Designing a nanobody against a bacterial ATPase

The target is an ATPase from a Deltaproteobacteria bacterium: MRQDRNIKEKGHDPYDEGRKYSEGTYCPDCGAVYQQGRWVWPEKAVKDGEPLFCPACRRIRDDFPAGEVLFTGTYLENHGKEVLNLIQNIIDGAKERTPLKKVIELKQNRGEILVRLTDDHLARQIGDAVYRAYSGDLELKYSDEEKFVRLYWHRDE

The starting nanobody binder, numbered sequentially along its chain, is: QVQLVESGGSLVQPGGSLRLSCAASGRGVFNYDMGWFRQAPGKEREFVAAINWSGSKTNYADSAKGRFTLSRDNTKNTVYLQMNSLKPDDTAVYYCAALRGVYERADVAFVAYWGQGTQVTVSS

The two are predicted to dock like this:
């Protein structure tokens, strides 16, 4: 069973800056480059532009996620590898499309997987994909004071 | 800062096999694609193999294709390079690398962090 609570529009994202980056600004951590209004993966390494950490790498440095997904339940004791593989494949696809969708933390314990992310839409995508593939119960909670979403997925057996 | 520690380098006979490991730790370790590079005496450091973050896709230099297999375990933050059918030309210091960007564009210009290296010697 999937349960969505009413989600109120979040306030301002503290990492979504109003200022315009210079063309060719590059992130010293991940190597992403700001071009034509977006952070992208460059075809060649860029070292002659202005160095500035991208919003995702700033979240990583600050340990400040935009989304978290907690998976729990005894189902994961026997199927944890399959669920983890799905999660990791979604994250790979997101990273290939944009530098701003990154992982802060991935933990796996018996009956538990925790994923902390720099992007709230990625967290929702992951939770929805696991729910679609493996059913269980999915709940989403939204923090009004930070751009932050937390998903809880649970399945026994 | 990401820290990389290689292990498994050894002396082996031609035709032998060897498995290298690279343990990764530190802030942001989960976001890097990973690679192996090598450097023989008097030569430039060259690409060997790279693997994406999940471990589902790999890219090999022509000299490694068919003989080397790269794998990754994110629960242990470890990357493995299985080297089979080793030749004297494979003698080098092997370096683990954390890559800026994506595994498909792996070369030295994209390396964010290097390990200290592990010596592989293939000699009869």

All structures and binding effects here come from computer prediction, not from laboratory measurement.

Step 1 changes the binder's CDR3 loop: R to N at position 100 and Y to V at position 103. R100 touches target C30 and G31 and hydrogen-bonds to the P28 backbone, while Y103 has no steady contact. How does the pair fare?

Prediction: The design comes out ahead and becomes the current lead. N100 keeps only the C30 contact, and binder S54 now meets target N89. A compact polar residue may suit position 100, but neither substitution is tested alone.

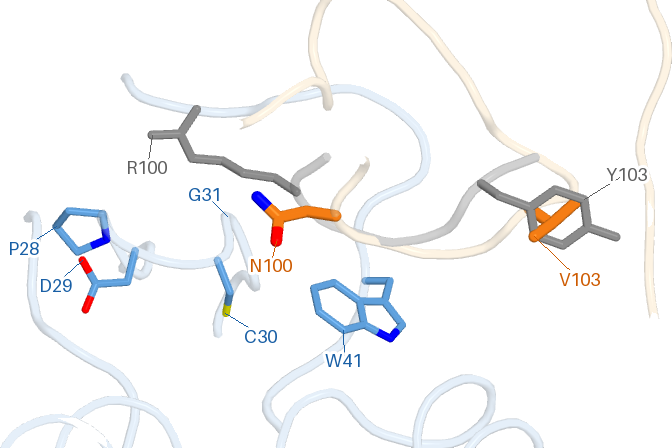
R to N at position 100 and Y to V at position 103, with old side chains gray, new ones orange, and target P28 to G31 and W41 blue. Throughout, dashed lines are the polar contacts of just the one model drawn; a bond that most other predictions lack is treated as absent in the text.

Step 2 substitutes L to I at position 99, a CDR3 residue with no lasting hold on the target. Does it matter?

Prediction: The modelled interaction gets stronger, making this the current lead. I99 makes no steady contact either, but neighboring N100 gains a hydrogen bond to the target's D29 backbone. Isoleucine branches close to the main chain and may steady the loop.

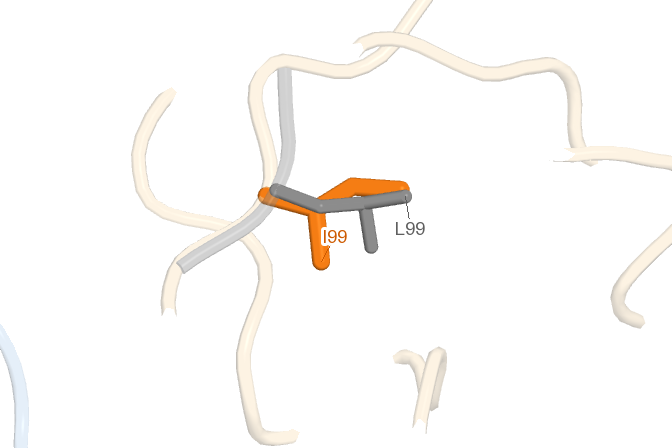
L to I at position 99, with no target residue near enough to draw.

Step 3 alters CDR2: N to K at position 52, W to M at position 53 and G to E at position 55. N52 rests against target D92, W53 hydrogen-bonds to it through the backbone, and G55 has no steady partner. What follows?

Prediction: The variant is far less likely to bind, by the model. M53 touches target Q88 and D92, and E55 finds no partner. K52 forms a salt bridge with target E96 while binder K57 loses its own, so the new lysine may merely displace a useful one.

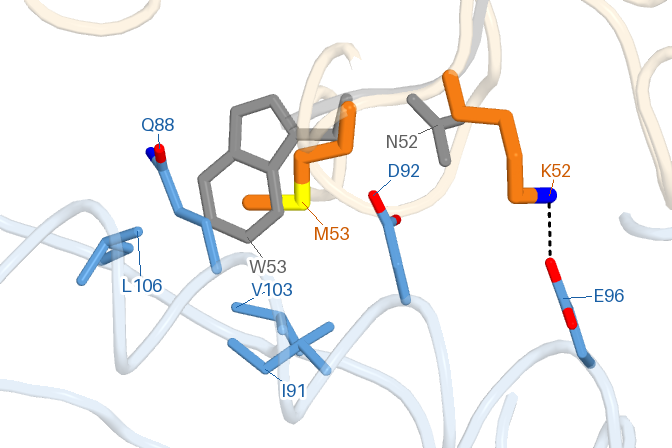
W to M at position 53 and N to K at position 52, near target Q88, D92 and E96.

Step 4 makes K to Y at position 57 and F to W at position 110. K57 has that salt bridge with target E96, and F110 in CDR3 lies against target P42, K44 and A45. What do these aromatic residues do?

Prediction: The pair is predicted to be very harmful, and the model cannot place the binder reliably. Losing the charge pair or crowding position 110 could be responsible.

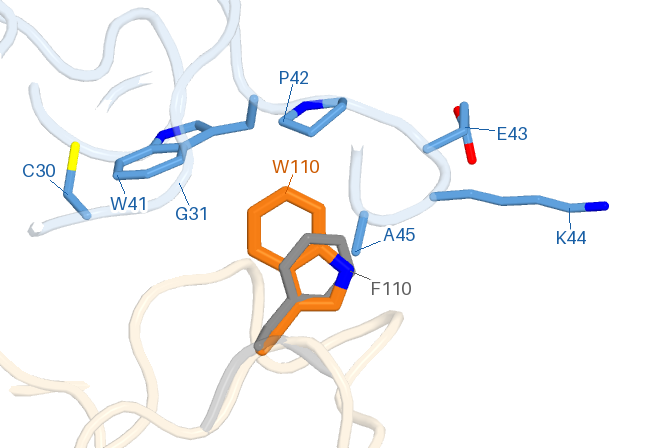
F to W at position 110, overlaid on the earlier pose beside target W41 to A45.

Step 5 tries N to F at position 31, in CDR1. N31 touches target K102 and V103 and hydrogen-bonds to the V103 backbone. How does a ring compare?

Prediction: This is expected to be a much weaker binder. F31 contacts target W41, K95 and K102, and its backbone bonds to K95, but the V103 bond disappears. A phenyl ring cannot replace the amide's hydrogen bond, which probably anchors this loop.

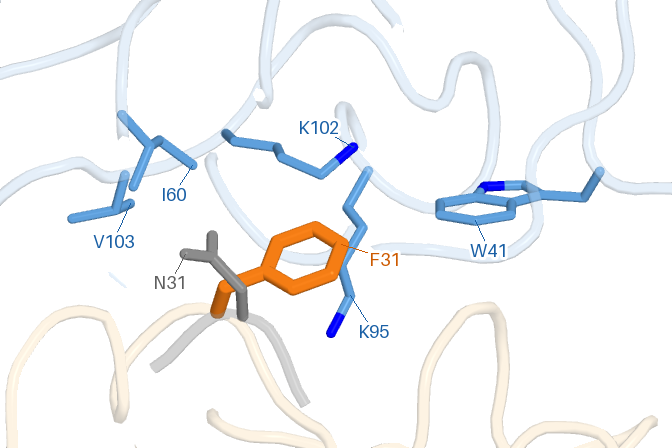
N to F at position 31, among target W41, K95, K102 and V103.

Step 6 is V to A at position 108, where the CDR3 valine has no steady target contact. What is the effect?

Prediction: The substitution is predicted to be harmless but no help, so the current lead stays. A108 also stays clear of the target, which may explain the indifference.

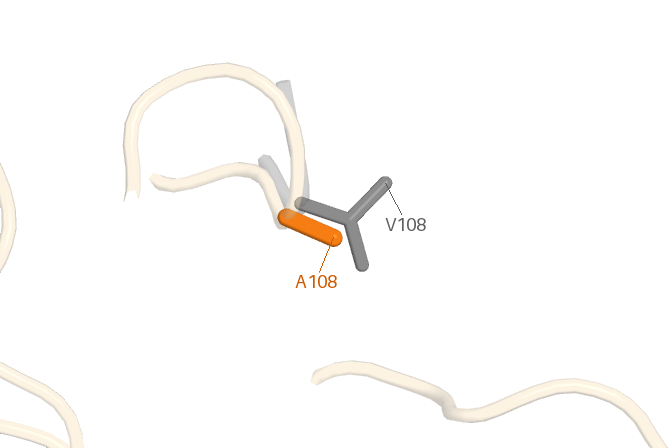
V to A at position 108, with no target residue in drawing range.

Step 7 brings V to Y at position 102 and R to W at position 105. V102 touches target E96, while R105 forms a salt bridge with target E43 and bonds to the W41 backbone. How does CDR3 respond?

Prediction: The design falls far behind in the prediction. Y102 reaches target W41, D92, K95 and E96, but W105 has no steady contact. The binder shifts, and its R27 and D33 lose their salt bridges to target D63 and K95. The added bulk may push it out of register.

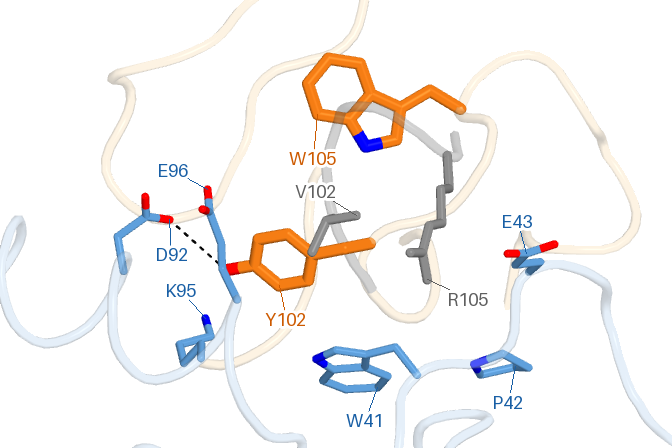
V to Y at position 102 and R to W at position 105, near target W41, E43, D92 and E96.

Step 8 combines R to N at position 27, Y to Q at position 32 and G to W at position 101. R27 pairs with target D63, Y32 grazes target K95, and G101 brushes target W41 and K95. Where does this leave the design?

Prediction: The modelled interaction gets much weaker. W101 leans on target W41, Q32 still grazes K95, and N27 cannot keep the salt bridge. The binder moves and CDR2 loses some of its hold on target D92, perhaps because position 101 lacks room for tryptophan.

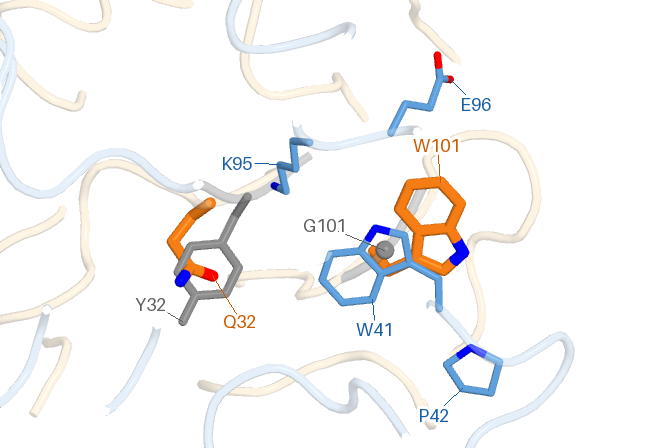
G to W at position 101 and Y to Q at position 32, near target W41 and K95.

Step 9 makes G to F at position 55, S to E at position 56 and N to G at position 100. G55 has no steady contact, S56 skims target N89, and N100 touches target C30 and bonds to the D29 backbone. What is the balance?

Prediction: The variant comes out behind. E56 gains a hydrogen bond to target N89, but F55 finds no partner and G100 hardly reaches C30. Removing the side chain at position 100 may cost more than the new bond returns.

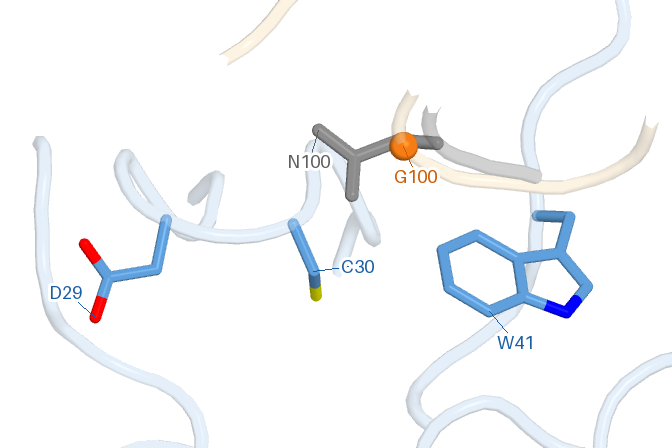
N to G at position 100, beside target D29, C30 and W41.

Step 10 joins R to N at position 27, G to I at position 101 and F to W at position 110. R27 pairs with target D63, G101 lies lightly against target W41 and K95, and F110 covers target P42, K44 and A45. What results?

Prediction: Binding is far less likely, by the model. I101 presses on target W41 and W110 meets G31, P42 and A45, but N27 has no steady partner. The lost salt bridge or the extra CDR3 bulk could be the cause.

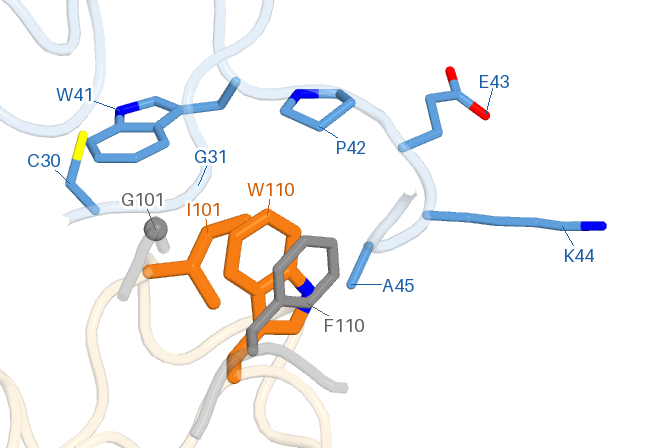
F to W at position 110 and G to I at position 101, near target G31, W41, P42 and A45.

Step 11 tests N to V at position 52 and N to I at position 100. N52 sits against target D92, and N100 against C30 with a bond to the D29 backbone. How do hydrophobic replacements fare?

Prediction: Together they are predicted to be very harmful. V52 scarcely reaches D92, and I100 touches target C30 and G31 without the hydrogen bond. Both sites offer polar groups, which probably suit amides better than hydrocarbons.

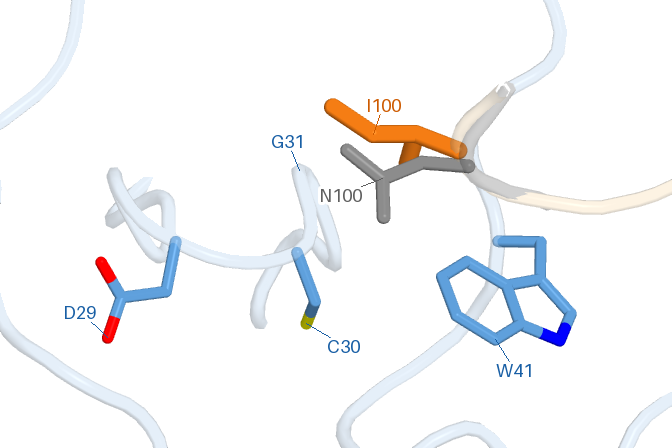
N to I at position 100, beside target D29 to G31 and W41.

Step 12 makes F to Q at position 30, V to G at position 102 and V to A at position 108. F30 rests on target L106, V102 on target E96, and V108 has no steady contact. What happens?

Prediction: This is expected to be a stronger binder and becomes the current lead. Q30 reaches target Q88, V103 and L106, and the backbones of Q30 and Y32 bond to target K95. G102 and A108 make no steady contact, while binder N100 loses its D29 bond and R105 its packing on E43. Alanine at position 108 was neutral alone, so a better seated CDR1 or a slimmer position 102 is the likelier cause.

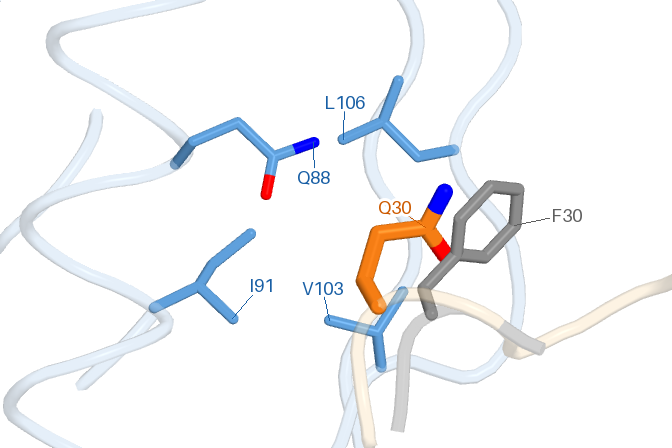
F to Q at position 30, near target Q88, I91, V103 and L106.

Step 13 tries N to M at position 31 and D to K at position 33. N31 bonds to the target's V103 backbone, and D33 forms a salt bridge with target K95, though it lies near the like-charged D92. How does CDR1 take this?

Prediction: The design lands far behind and binds in a different modelled pose. M31 meets a patch including target L70, L114 and Y152, and K33 moves to target D63. Removing the hydrogen bond and reversing the charge facing K95 probably undoes the original fit.

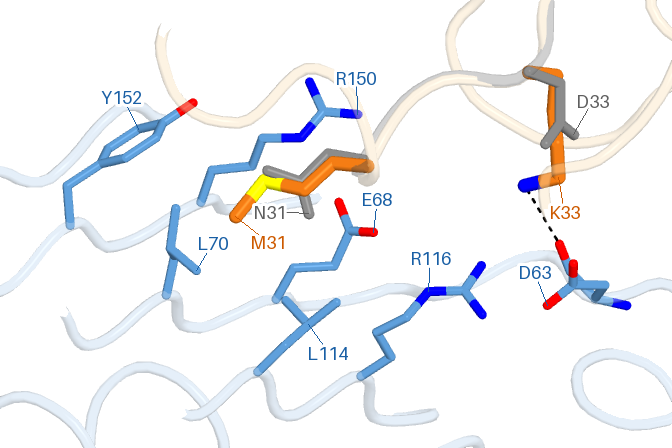
N to M at position 31 and D to K at position 33, with the old binder overlaid on the new pose near target D63, L70, L114 and Y152.

Step 14 is G to M at position 28, where the CDR1 glycine just brushes target V103 and I104. What does a side chain do here?

Prediction: The modelled interaction gets much weaker. M28 touches target I60, and binder S54 gains a bond to target N89, so the contacts do not explain the drop. The loop may need glycine's flexibility.

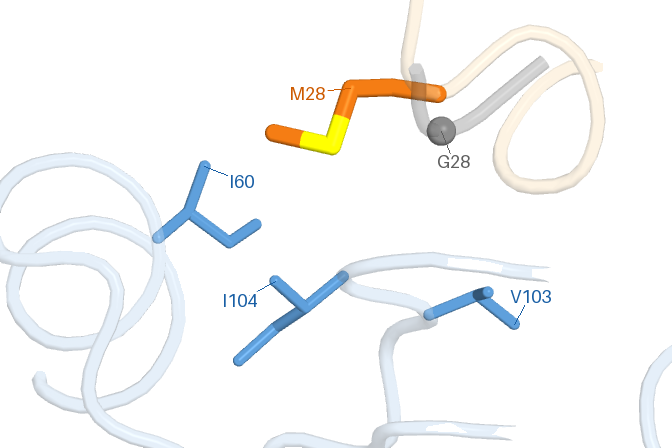
G to M at position 28, near target I60, V103 and I104.

Step 15 makes G to Q at position 101 and R to S at position 105. G101 skims target W41, and R105 now bonds to the target's P42 backbone. What comes of it?

Prediction: The variant is much less likely to bind, by the model. Q101 touches W41 and takes over the P42 bond, while S105 has no steady contact. Binder Y32 and D33 both release target K95, suggesting that CDR3 changes can unseat CDR1.

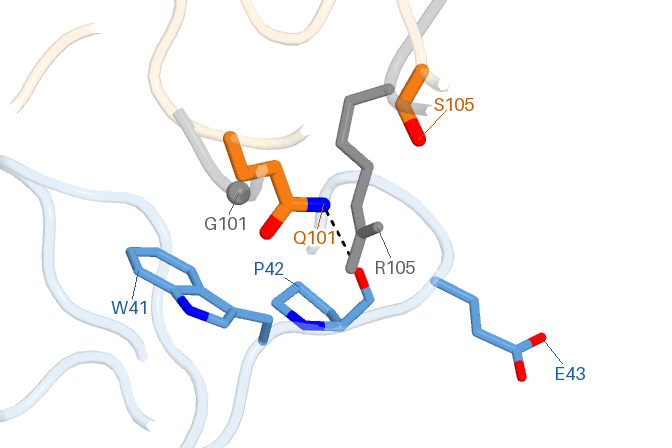
G to Q at position 101 and R to S at position 105, beside target W41 to E43.

Step 16 combines Y to E at position 32, K to P at position 57 and G to D at position 101. Y32 bonds through its backbone to target K95, K57 pairs with target E96, and G101 grazes target W41. What is the outcome?

Prediction: This is expected to be a far weaker binder, with no trustworthy placement on the target. The lost lysine and added acids may clash with an acid-rich site, while proline could distort CDR2.

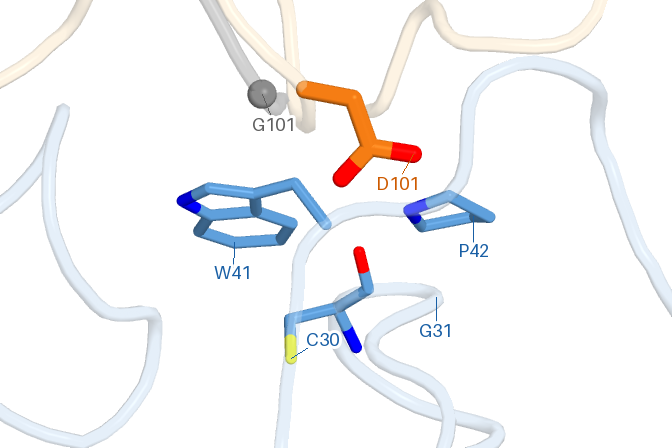
G to D at position 101, overlaid on the earlier pose near target C30, G31, W41 and P42.

Step 17 makes N to H at position 52, K to D at position 57 and N to V at position 100. These binder residues contact target D92, E96 and C30, respectively. How does the design fare?

Prediction: It comes out far behind, and the model settles on no dependable arrangement. D57 would put a negative charge opposite target E96, a plausible cause, though the other substitutions may contribute.

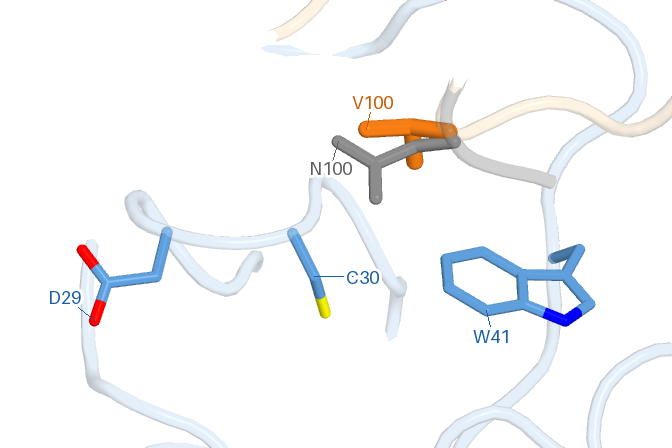
N to V at position 100, overlaid on the earlier pose near target D29, C30 and W41.

The best design carries the substitutions from steps 1, 2 and 12. It has a confidently modelled interface and is predicted to be a much stronger binder than the start.

Its sequence is: QVQLVESGGSLVQPGGSLRLSCAASGRGVQNYDMGWFRQAPGKEREFVAAINWSGSKTNYADSAKGRFTLSRDNTKNTVYLQMNSLKPDDTAVYYCAAINGGVERADAAFVAYWGQGTQVTVSS

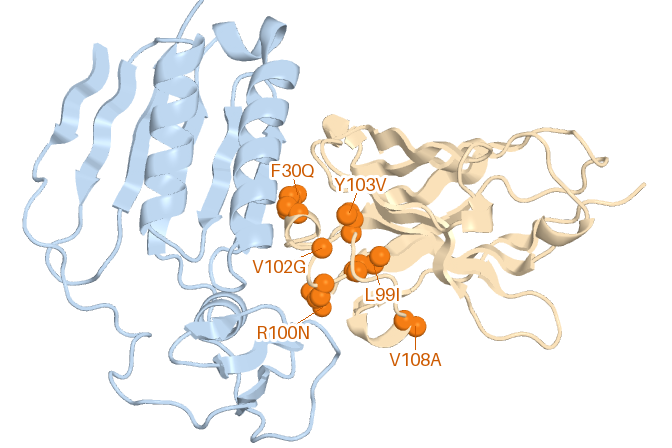
The final complex, with the target pale blue, the binder pale orange and the changed side chains as orange spheres.

The predictions favor a polar grip on the target helix carrying Q88, D92, K95 and E96. On the binder, that means an acid at position 33 facing K95, a lysine at position 57 facing E96, and N52, W53 and S54 gathered around Q88 and D92. Binder N31 supplies an amide for the target's V103 backbone, Q30 lies across V103 and L106, and R27 pairs with D63. In CDR3, the favored design has isoleucine at position 99, a small polar residue at position 100, and R105 and F110 along the target's P42 to A45 loop.

The predictions disfavor replacing N31 with a hydrophobic residue or G28 with a long one. Designs that enlarge G101 or remove the charges at positions 27, 33, 57 or 105 also fall behind, though always with other substitutions present. New contacts from bulkier side chains are no sign in themselves of better predicted binding.